# Editing an antibody against a DUF4031 domain-containing protein

The target is a DUF4031 domain-containing protein: MTVYIDPPTWPGHGRMWSHLVSDVSFEELHAFAARIGCPPRAFERDHYDVPEAHYADAVRAGAKEVGSKEIVRRITAAGLRRPKGRPAPSLPASTAPSASV

The starting antibody Fv, numbered sequentially along each chain: VH: EVQLQESGPSLVKPSQTLSLTCSVTGDSITSNGWSWIRKFPGNKLEYMGYINEDGLTIYHPSLKSRISITRDTSKNQHYLQLSSVTTEDTATYYCANNDLDYWGEGTLVTVSA VL: DIVLTQSPATLSVTPGDSVSLSCRASQSVSSSLHWYQQKSHESPRLLIKYASERASGIPSRFSGSGSGTDFTLSINSVETEDFGMYFCQQDYDYHVTFGGGTKLEIK

Predicted complex (target, then binder):
């Protein structure tokens, strides 16, 4: 399994959040996220924001539990890191804080 | 500021394919995901589906056999196609970003013989 | 799909009145419930995101509350520009749905 999730310890919007990533491809990540029902708003550059209430669903579907630093390490090594420091015309803030550096 | 504008025919005959264009200014269409929503007579809103920043599409299951959302990054446009339309597809069609906080003006499409 | 039931269907009020609009979900959506205003011949406008967070530029007379299945949009001292349709919307999962709407109209 090449999809990873960190513990739901990131606060936002009155909830706690996890980050869901793939170290293989965005195609894998999007397919996995669709299977567990992530809404369109949940995708933020290189990860899906998963609320605490859906964390168990992600693990049950096969996401490997890892720490937040390992999330960043794995997607960086895979060349899938999209740092938020790149300027793009912005939309309102995402559903959760980003785990990115 | 992001601006979206729908365009296409206002009248489509049953069994034809409805084709709409969403033109985006003020943002690159590869910097975001984009949604299509329609409002039926009687003020009922239906989320139809979306295309994400990487070109992956997800559709409402009731439409999956008839819907296609595509994009042309060189024109900064994304498109809705809905095949085999019936009079029940008469609605105002909107494009929006995936957060649903920037919407186009909407375009009324009537399906009539 | 998660069904959102809005009540009442129509509210008739005088400018200056305060009102509450209800949205009830068929199952918990946690705080993933958002409110929109749509006036005649206009596109929807986001008012409240995540049950209680006012969107940018939304007047403080608009507020939202609730979590789980029961949500309320409140408008303190309705102004003439506030008349129109109000919709709730959930995105707890990717099957995004909208409520049937409440029409706020002048008495």
């Amino acid at each position: 399994m090449t999809v990873y999730i960190d513990p739901p310890t990131w606060p936002g919007h009155g909830r706690m959040w996890s980050h869901l990533v793939s170290d293989v491809s965005f195609e894998e990540l999007h397919a996995f996220a669709a299977r567990i029902g992530c809404p369109p708003r949940a995708f933020e550059r290189d990860h899906y924001d998963v609320p605490e209430a859906h964390y168990a669903d992600a693990v049950r579907a096969g996401a490997k539990e890892v720490g937040s630093k390992e999330i960043v390490r794995r997607i960086t090594a895979a060349g899938l890191r999209r740092p938020k420091g790149r300027p793009a015309p912005s939309l309102p803030a995402s559903t959760a804080p980003s785990a990115s550096v | 500021e992001v601006q979206l504008q729908e365009s296409g025919p206002s009248l489509v005959k049953p069994s034809q394919t409805l084709s709409l264009t969403c033109s985006v200014t003020g943002d690159s269409i590869t910097s975001n995901g984009w949604s299509w929503i329609r409002k039926f007579p009687g003020n009922k809103l239906e989320y139809m589906g979306y295309i994400n920043e990487d070109g992956l599409t997800i559709y409402h299951p009731s439409l999956k056999s008839r819907i296609s959302i595509t994009r042309d990054t060189s024109k900064n446009q994304h498109y809705l196609q809905l095949s085999s339309v019936t009079t029940e597809d008469t609605a105002t069609y909107y494009c929006a970003n995936n957060d649903l906080d920037y919407w186009g003006e909407g375009t009324l499409v009537t399906v009539s013989a | 799909d998660i069904v959102l039931t809005q009540s009442p269907a129509t509210l008739s009020v005088t400018p200056g009145d305060s009102v509450s609009l209800s949205c009830r979900a068929s199952q918990s959506v946690s705080s993933s419930l958002h409110w929109y205003q749509q006036k005649s011949h206009e596109s929807p406008r986001l008012l409240i995101k995540y049950a209680s967070e006012r969107a940018s530029g939304i007047p403080s007379r608009f507020s939202g509350s609730g979590s789980g299945t029961d949500f309320t949009l409140s408008i303190n001292s309705v102004e003439t520009e506030d008349f129109g349709m109000y919709f709730c919307q959930q995105d707890y999962d990717y099957h995004v749905t909208f409520g049937g709407g409440t029409k706020l109209e002048i008495k």

All structures and outcomes here come from computed predictions rather than measurements.

## The light-chain edge near target Gly37

Step 1. What's the likely effect of light Asp93Ile?

Prediction: a gain in binding. Both side chains rest against target Gly37. Glycine offers aspartate no charged partner, so a nonpolar neighbour may suit it better. This variant becomes the parent sequence, the base for further edits.

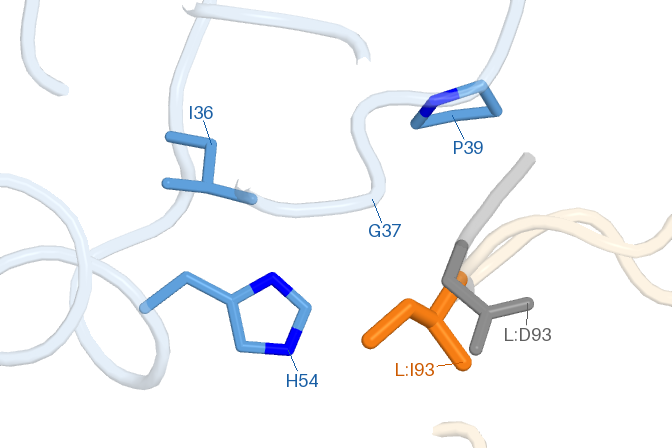
Light Asp93Ile, with the old side chain gray, the new one orange, and target Ile36, Gly37, Pro39 and His54 blue. The close-ups each come from a single predicted structure, whose polar contacts are dashed; the discussion ignores those that don't recur across predictions.

## Around target His30, Pro40 and Arg41

Step 2. True or false: heavy Ser31Ile + heavy Leu56Thr would cost the antibody some binding.

Prediction: true, and the loss is large. Heavy Ser31 has no steady contact, while heavy Leu56 leans on target His30. The variant cannot be placed reliably on the target, and neither edit can be blamed alone.

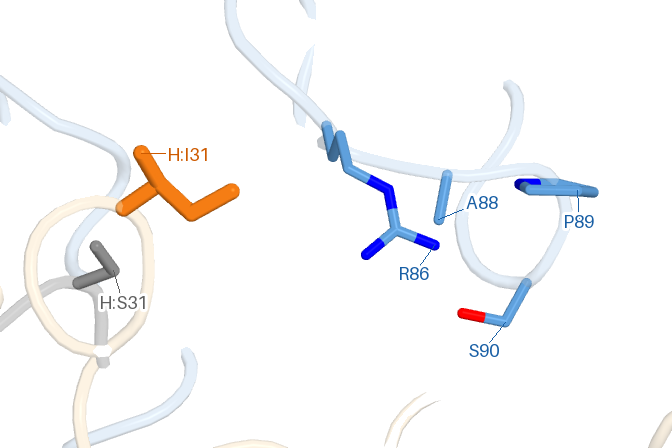
Heavy Ser31Ile near target Arg86, Ala88, Pro89 and Ser90.

Step 3. Does heavy Asn98Trp do anything to binding at all?

Prediction: yes, it weakens it sharply. The asparagine sits against target Pro40, and with tryptophan no dependable binding arrangement emerges. The double ring may simply be too big.

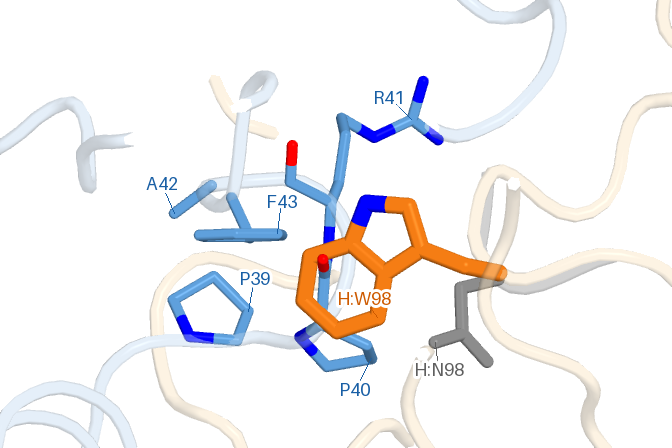
Heavy Asn98Trp overlaid on the earlier pose, beside target Pro40, Arg41 and Phe43.

Step 4. Is light Tyr50Met worth synthesizing for tighter binding?

Prediction: no, it probably binds far worse. The tyrosine touches target His13, Trp17 and Arg41, all flat groups that pair well with aromatic rings. The variant's placement is uncertain, perhaps because flexible methionine cannot supply that broad surface.

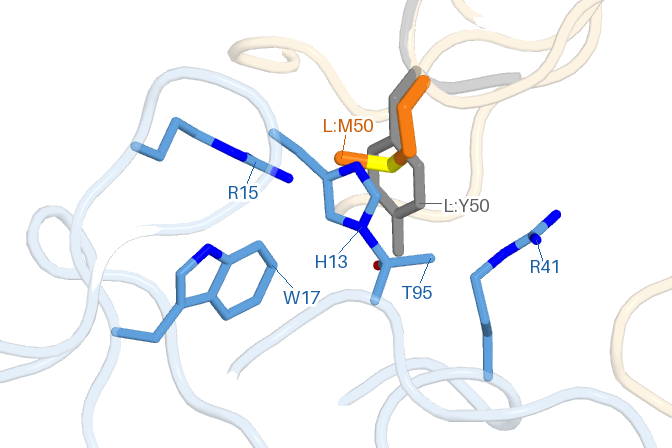
Light Tyr50Met overlaid on the earlier pose, with target His13, Arg15, Trp17 and Arg41.

Step 5. What's the likely effect of heavy Glu53Phe?

Prediction: a large loss in binding. The glutamate lies against target Phe43. Pairing two aromatic rings sounds attractive, but no trustworthy complex results, so there are no new contacts to explain the loss.

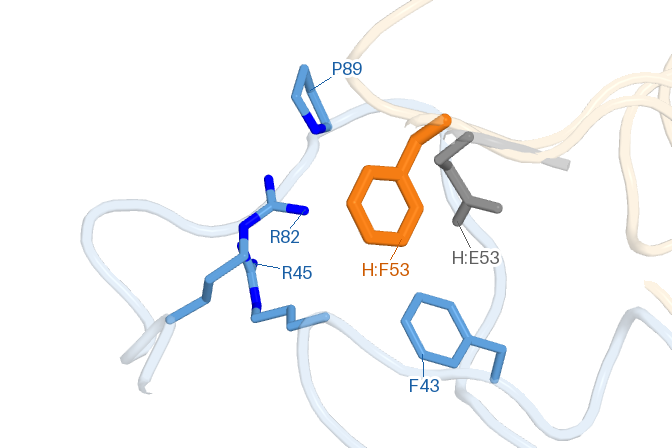
Heavy Glu53Phe near target Phe43, Arg45 and Arg82.

Step 6. True or false: heavy Asp99Lys would cost some binding.

Prediction: false; it gains binding. The backbone hydrogen bond to target Arg41 survives as the antibody shifts. Lysine also presses against that arginine and forms a salt bridge with target Glu44, which aspartate would tend to repel. That charge match plausibly explains the gain, and the edit joins the parent sequence.

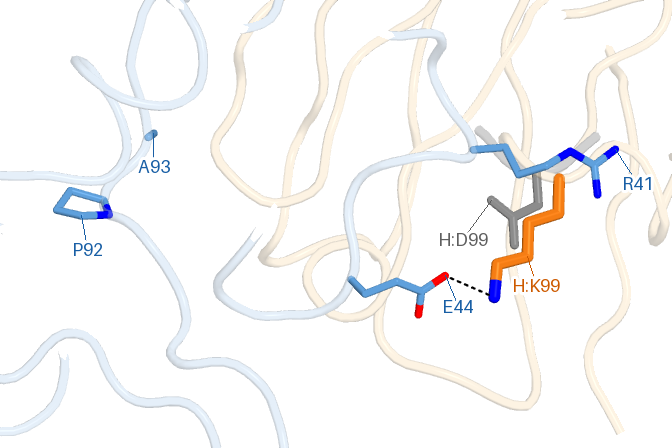
Heavy Asp99Lys with target Arg41 and Glu44.

## Across target Phe43, Arg15 and Arg41

Step 7. Does heavy Glu53Gln + light Ser32Asp do anything to binding?

Prediction: yes, it strengthens it. Heavy Gln53 keeps the contact with target Phe43, while light Asp32 turns a hydrogen bond to target Arg15 into a salt bridge. The pose shifts, and light Tyr92 gains contacts with target Ala53 and His54. Both edits carry forward, though their contributions cannot be separated.

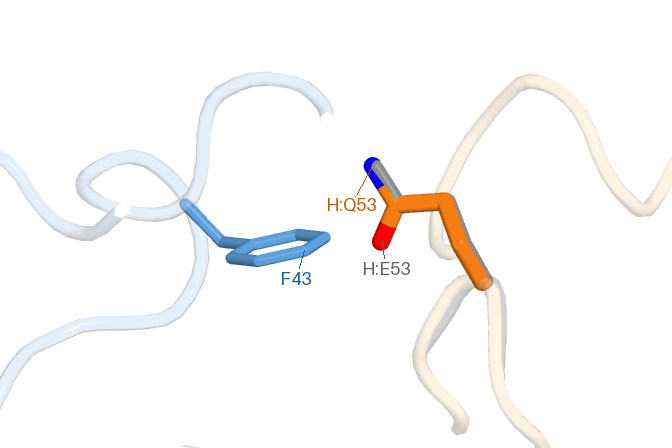
Heavy Glu53Gln beside target Phe43.

Step 8. Is light Asp91Glu worth making for tighter binding?

Prediction: no, it probably binds far worse. Either acid touches target Pro39 and forms a salt bridge with target Arg41. However, light Tyr92 loses its new contacts, and light Tyr94 leaves target Pro40. The extra carbon may preserve the bridge at the expense of the surrounding loop's fit.

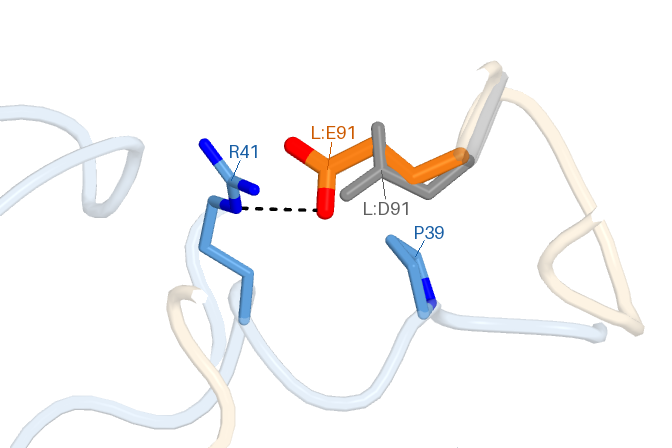
Light Asp91Glu with target Pro39 and Arg41.

Step 9. What's the likely effect of heavy Leu56Ile?

Prediction: no real change. Leucine rests on target His30, whereas isoleucine only grazes target Glu27 and His30. The looser contact seems tolerable, and the parent sequence keeps leucine.

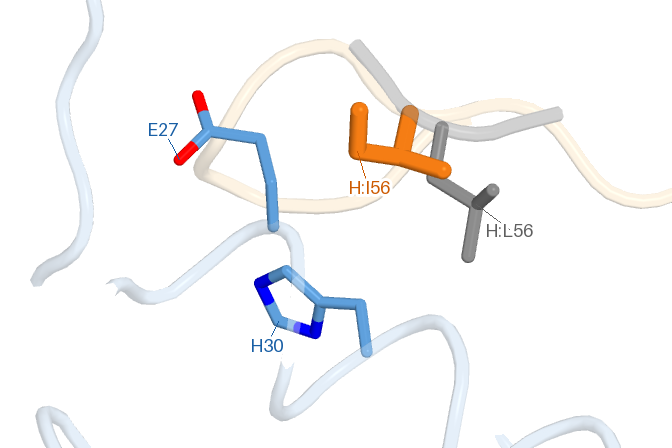
Heavy Leu56Ile near target Glu27 and His30.

Step 10. True or false: light Tyr50Leu + light Asp91Leu would cost some binding.

Prediction: true, a great deal is lost. The edits remove both the ring against target His13 and the charge paired with target Arg41, and the variant has no reliable placement. Either loss could be responsible.

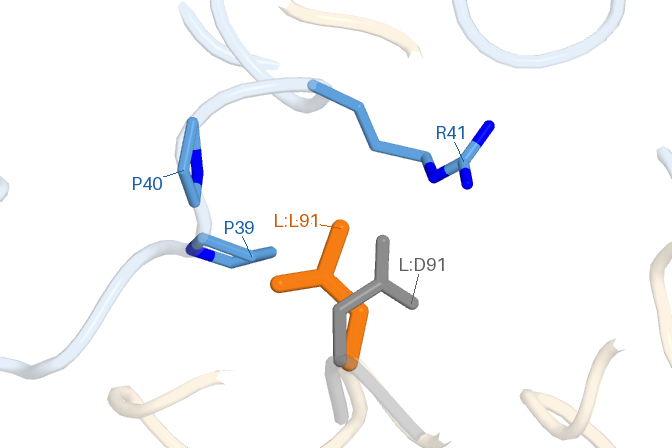
Light Asp91Leu overlaid on the earlier pose, with target Pro39, Pro40 and Arg41.

## Heavy CDR2 and its neighbours

Step 11. Does heavy Asp54Phe change binding at all?

Prediction: yes, it weakens it greatly. Aspartate makes a hydrogen bond to target His30 and a salt bridge with target Arg82. In a shifted pose, phenylalanine gives up both while reaching target Phe43, Ala88, Pro89 and Leu91. Wider nonpolar contact apparently cannot replace those polar links.

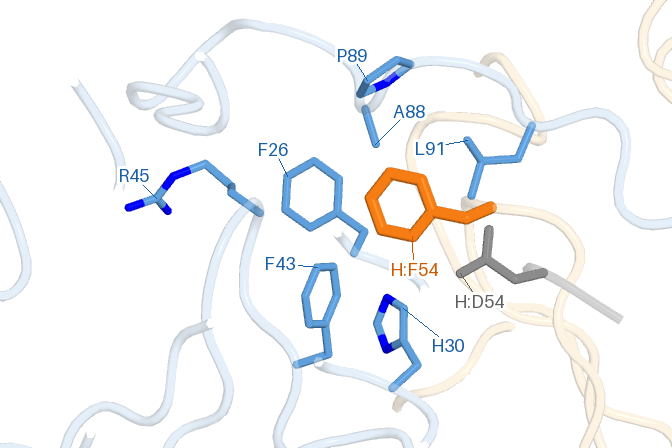
Heavy Asp54Phe among target Phe26, His30, Phe43, Ala88, Pro89 and Leu91.

Step 12. Is heavy Leu56Ile + light Asp91Glu worth synthesizing for tighter binding?

Prediction: no, it probably binds far worse. Both positions keep their partners, but the antibody moves and light-chain contacts with target Arg15, Gly37 and Ala53 are lost. Steps 8 and 9, which test these edits singly, point to the glutamate.

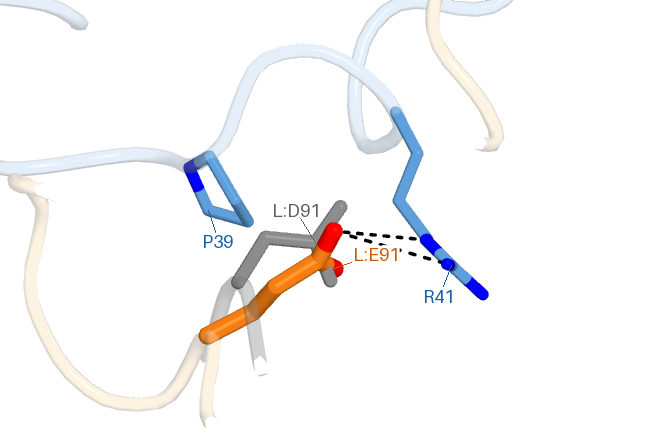
Light Asp91Glu beside target Pro39 and Arg41.

Step 13. What's the likely effect of heavy Gln53His?

Prediction: a loss in binding. Histidine still meets target Phe43, but light Val96 loses touch with target Pro40. Together with step 5, this suggests that rings fit poorly here.

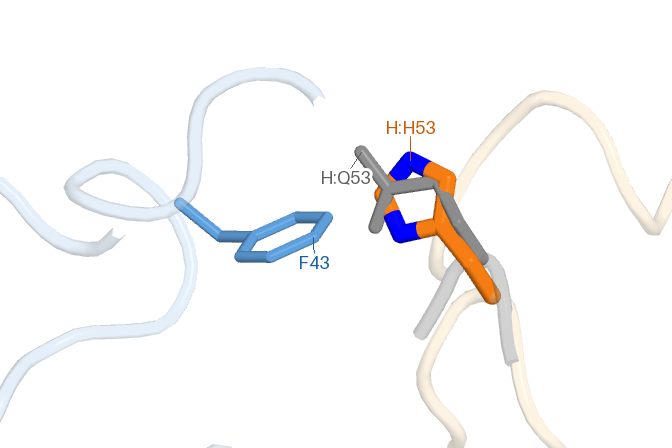
Heavy Gln53His against target Phe43.

## The loops facing target Arg15 and Phe43

Step 14. True or false: light Ser30Asp would cost some binding.

Prediction: false; it gains binding. Serine's hydrogen bond to target Arg15 gives way to a salt bridge and close packing. Charge attraction is the likely benefit, and the edit enters the parent sequence.

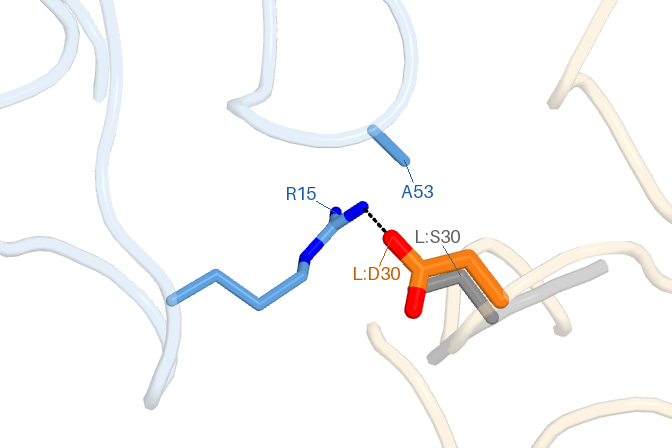
Light Ser30Asp with target Arg15 and Ala53.

Step 15. Does light Asp32Ser + light His95Ser do anything to binding?

Prediction: yes, it strengthens it. Light position 32 returns from a salt bridge to a hydrogen bond with target Arg15, and light position 95 has no steady contact before or after. Light Tyr94 gains contacts with target Ile36 and the Arg35 backbone, while light Tyr92 lets go of target Ala53 and His54. With light Asp30 present, a second acid may be unnecessary, though neither edit is tested alone. Both are kept.

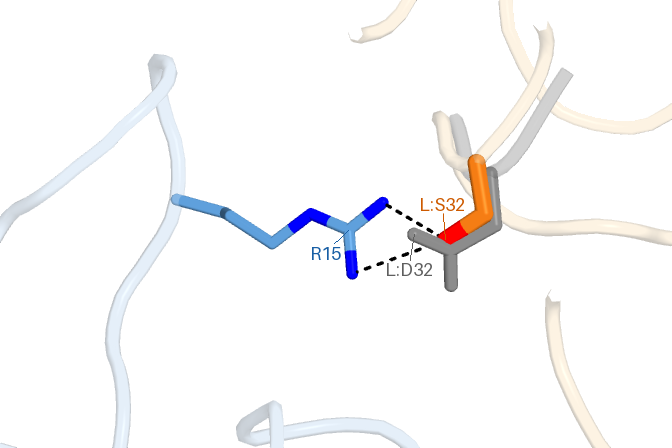
Light Asp32Ser beside target Arg15.

Step 16. Is heavy Gln53Asn worth making for tighter binding?

Prediction: no, it probably binds worse. Asparagine stays against target Phe43 and adds a hydrogen bond to target His30. But the pose shifts, and heavy Asp54 loses its own bond to that histidine and its salt bridge with target Arg82. The shorter amide may gain its contact at its neighbour's expense.

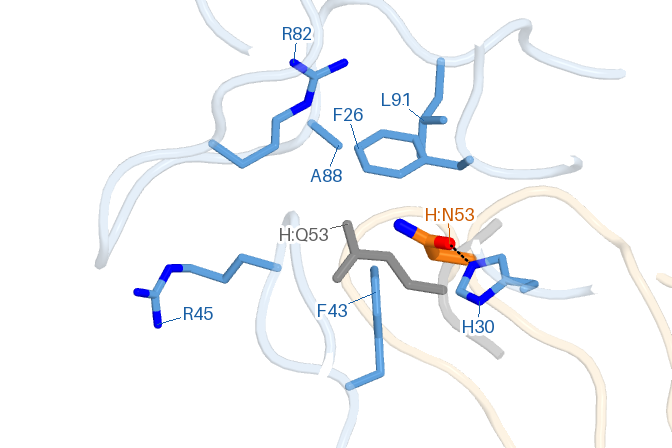
Heavy Gln53Asn with target His30, Phe43 and Arg82.

## The whole interface

The best design comes from step 15 and is predicted to bind far better than the start. It carries heavy Glu53Gln + Asp99Lys and light Ser30Asp + Asp93Ile + His95Ser, with light position 32 back at serine.

Its sequence: VH: EVQLQESGPSLVKPSQTLSLTCSVTGDSITSNGWSWIRKFPGNKLEYMGYINQDGLTIYHPSLKSRISITRDTSKNQHYLQLSSVTTEDTATYYCANNKLDYWGEGTLVTVSA VL: DIVLTQSPATLSVTPGDSVSLSCRASQSVDSSLHWYQQKSHESPRLLIKYASERASGIPSRFSGSGSGTDFTLSINSVETEDFGMYFCQQDYIYSVTFGGGTKLEIK

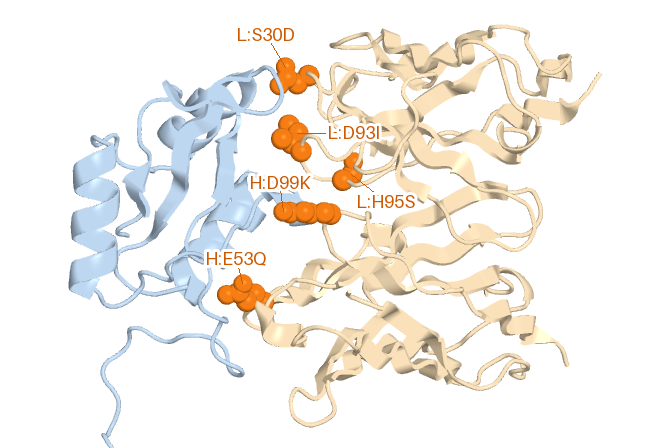
The final complex, with the target pale blue, the antibody pale orange and side chains that differ from the start as orange spheres.

The predictions favor matched charges: light Asp30 for target Arg15, light Asp91 for target Arg41, heavy Asp54 for target Arg82, and heavy Lys99 for target Glu44. They also favor an aromatic light Tyr50 against target His13 and Trp17, a nonpolar light Ile93, a compact heavy Asn98 by target Pro40, and a long, flexible polar side chain such as glutamine at heavy 53, beside target Phe43.

They argue against rings at heavy 53, 54 and 98, and against lengthening light Asp91 or shortening heavy Gln53. At those last two positions, a difference of one carbon is predicted to weaken binding even when the direct contact survives.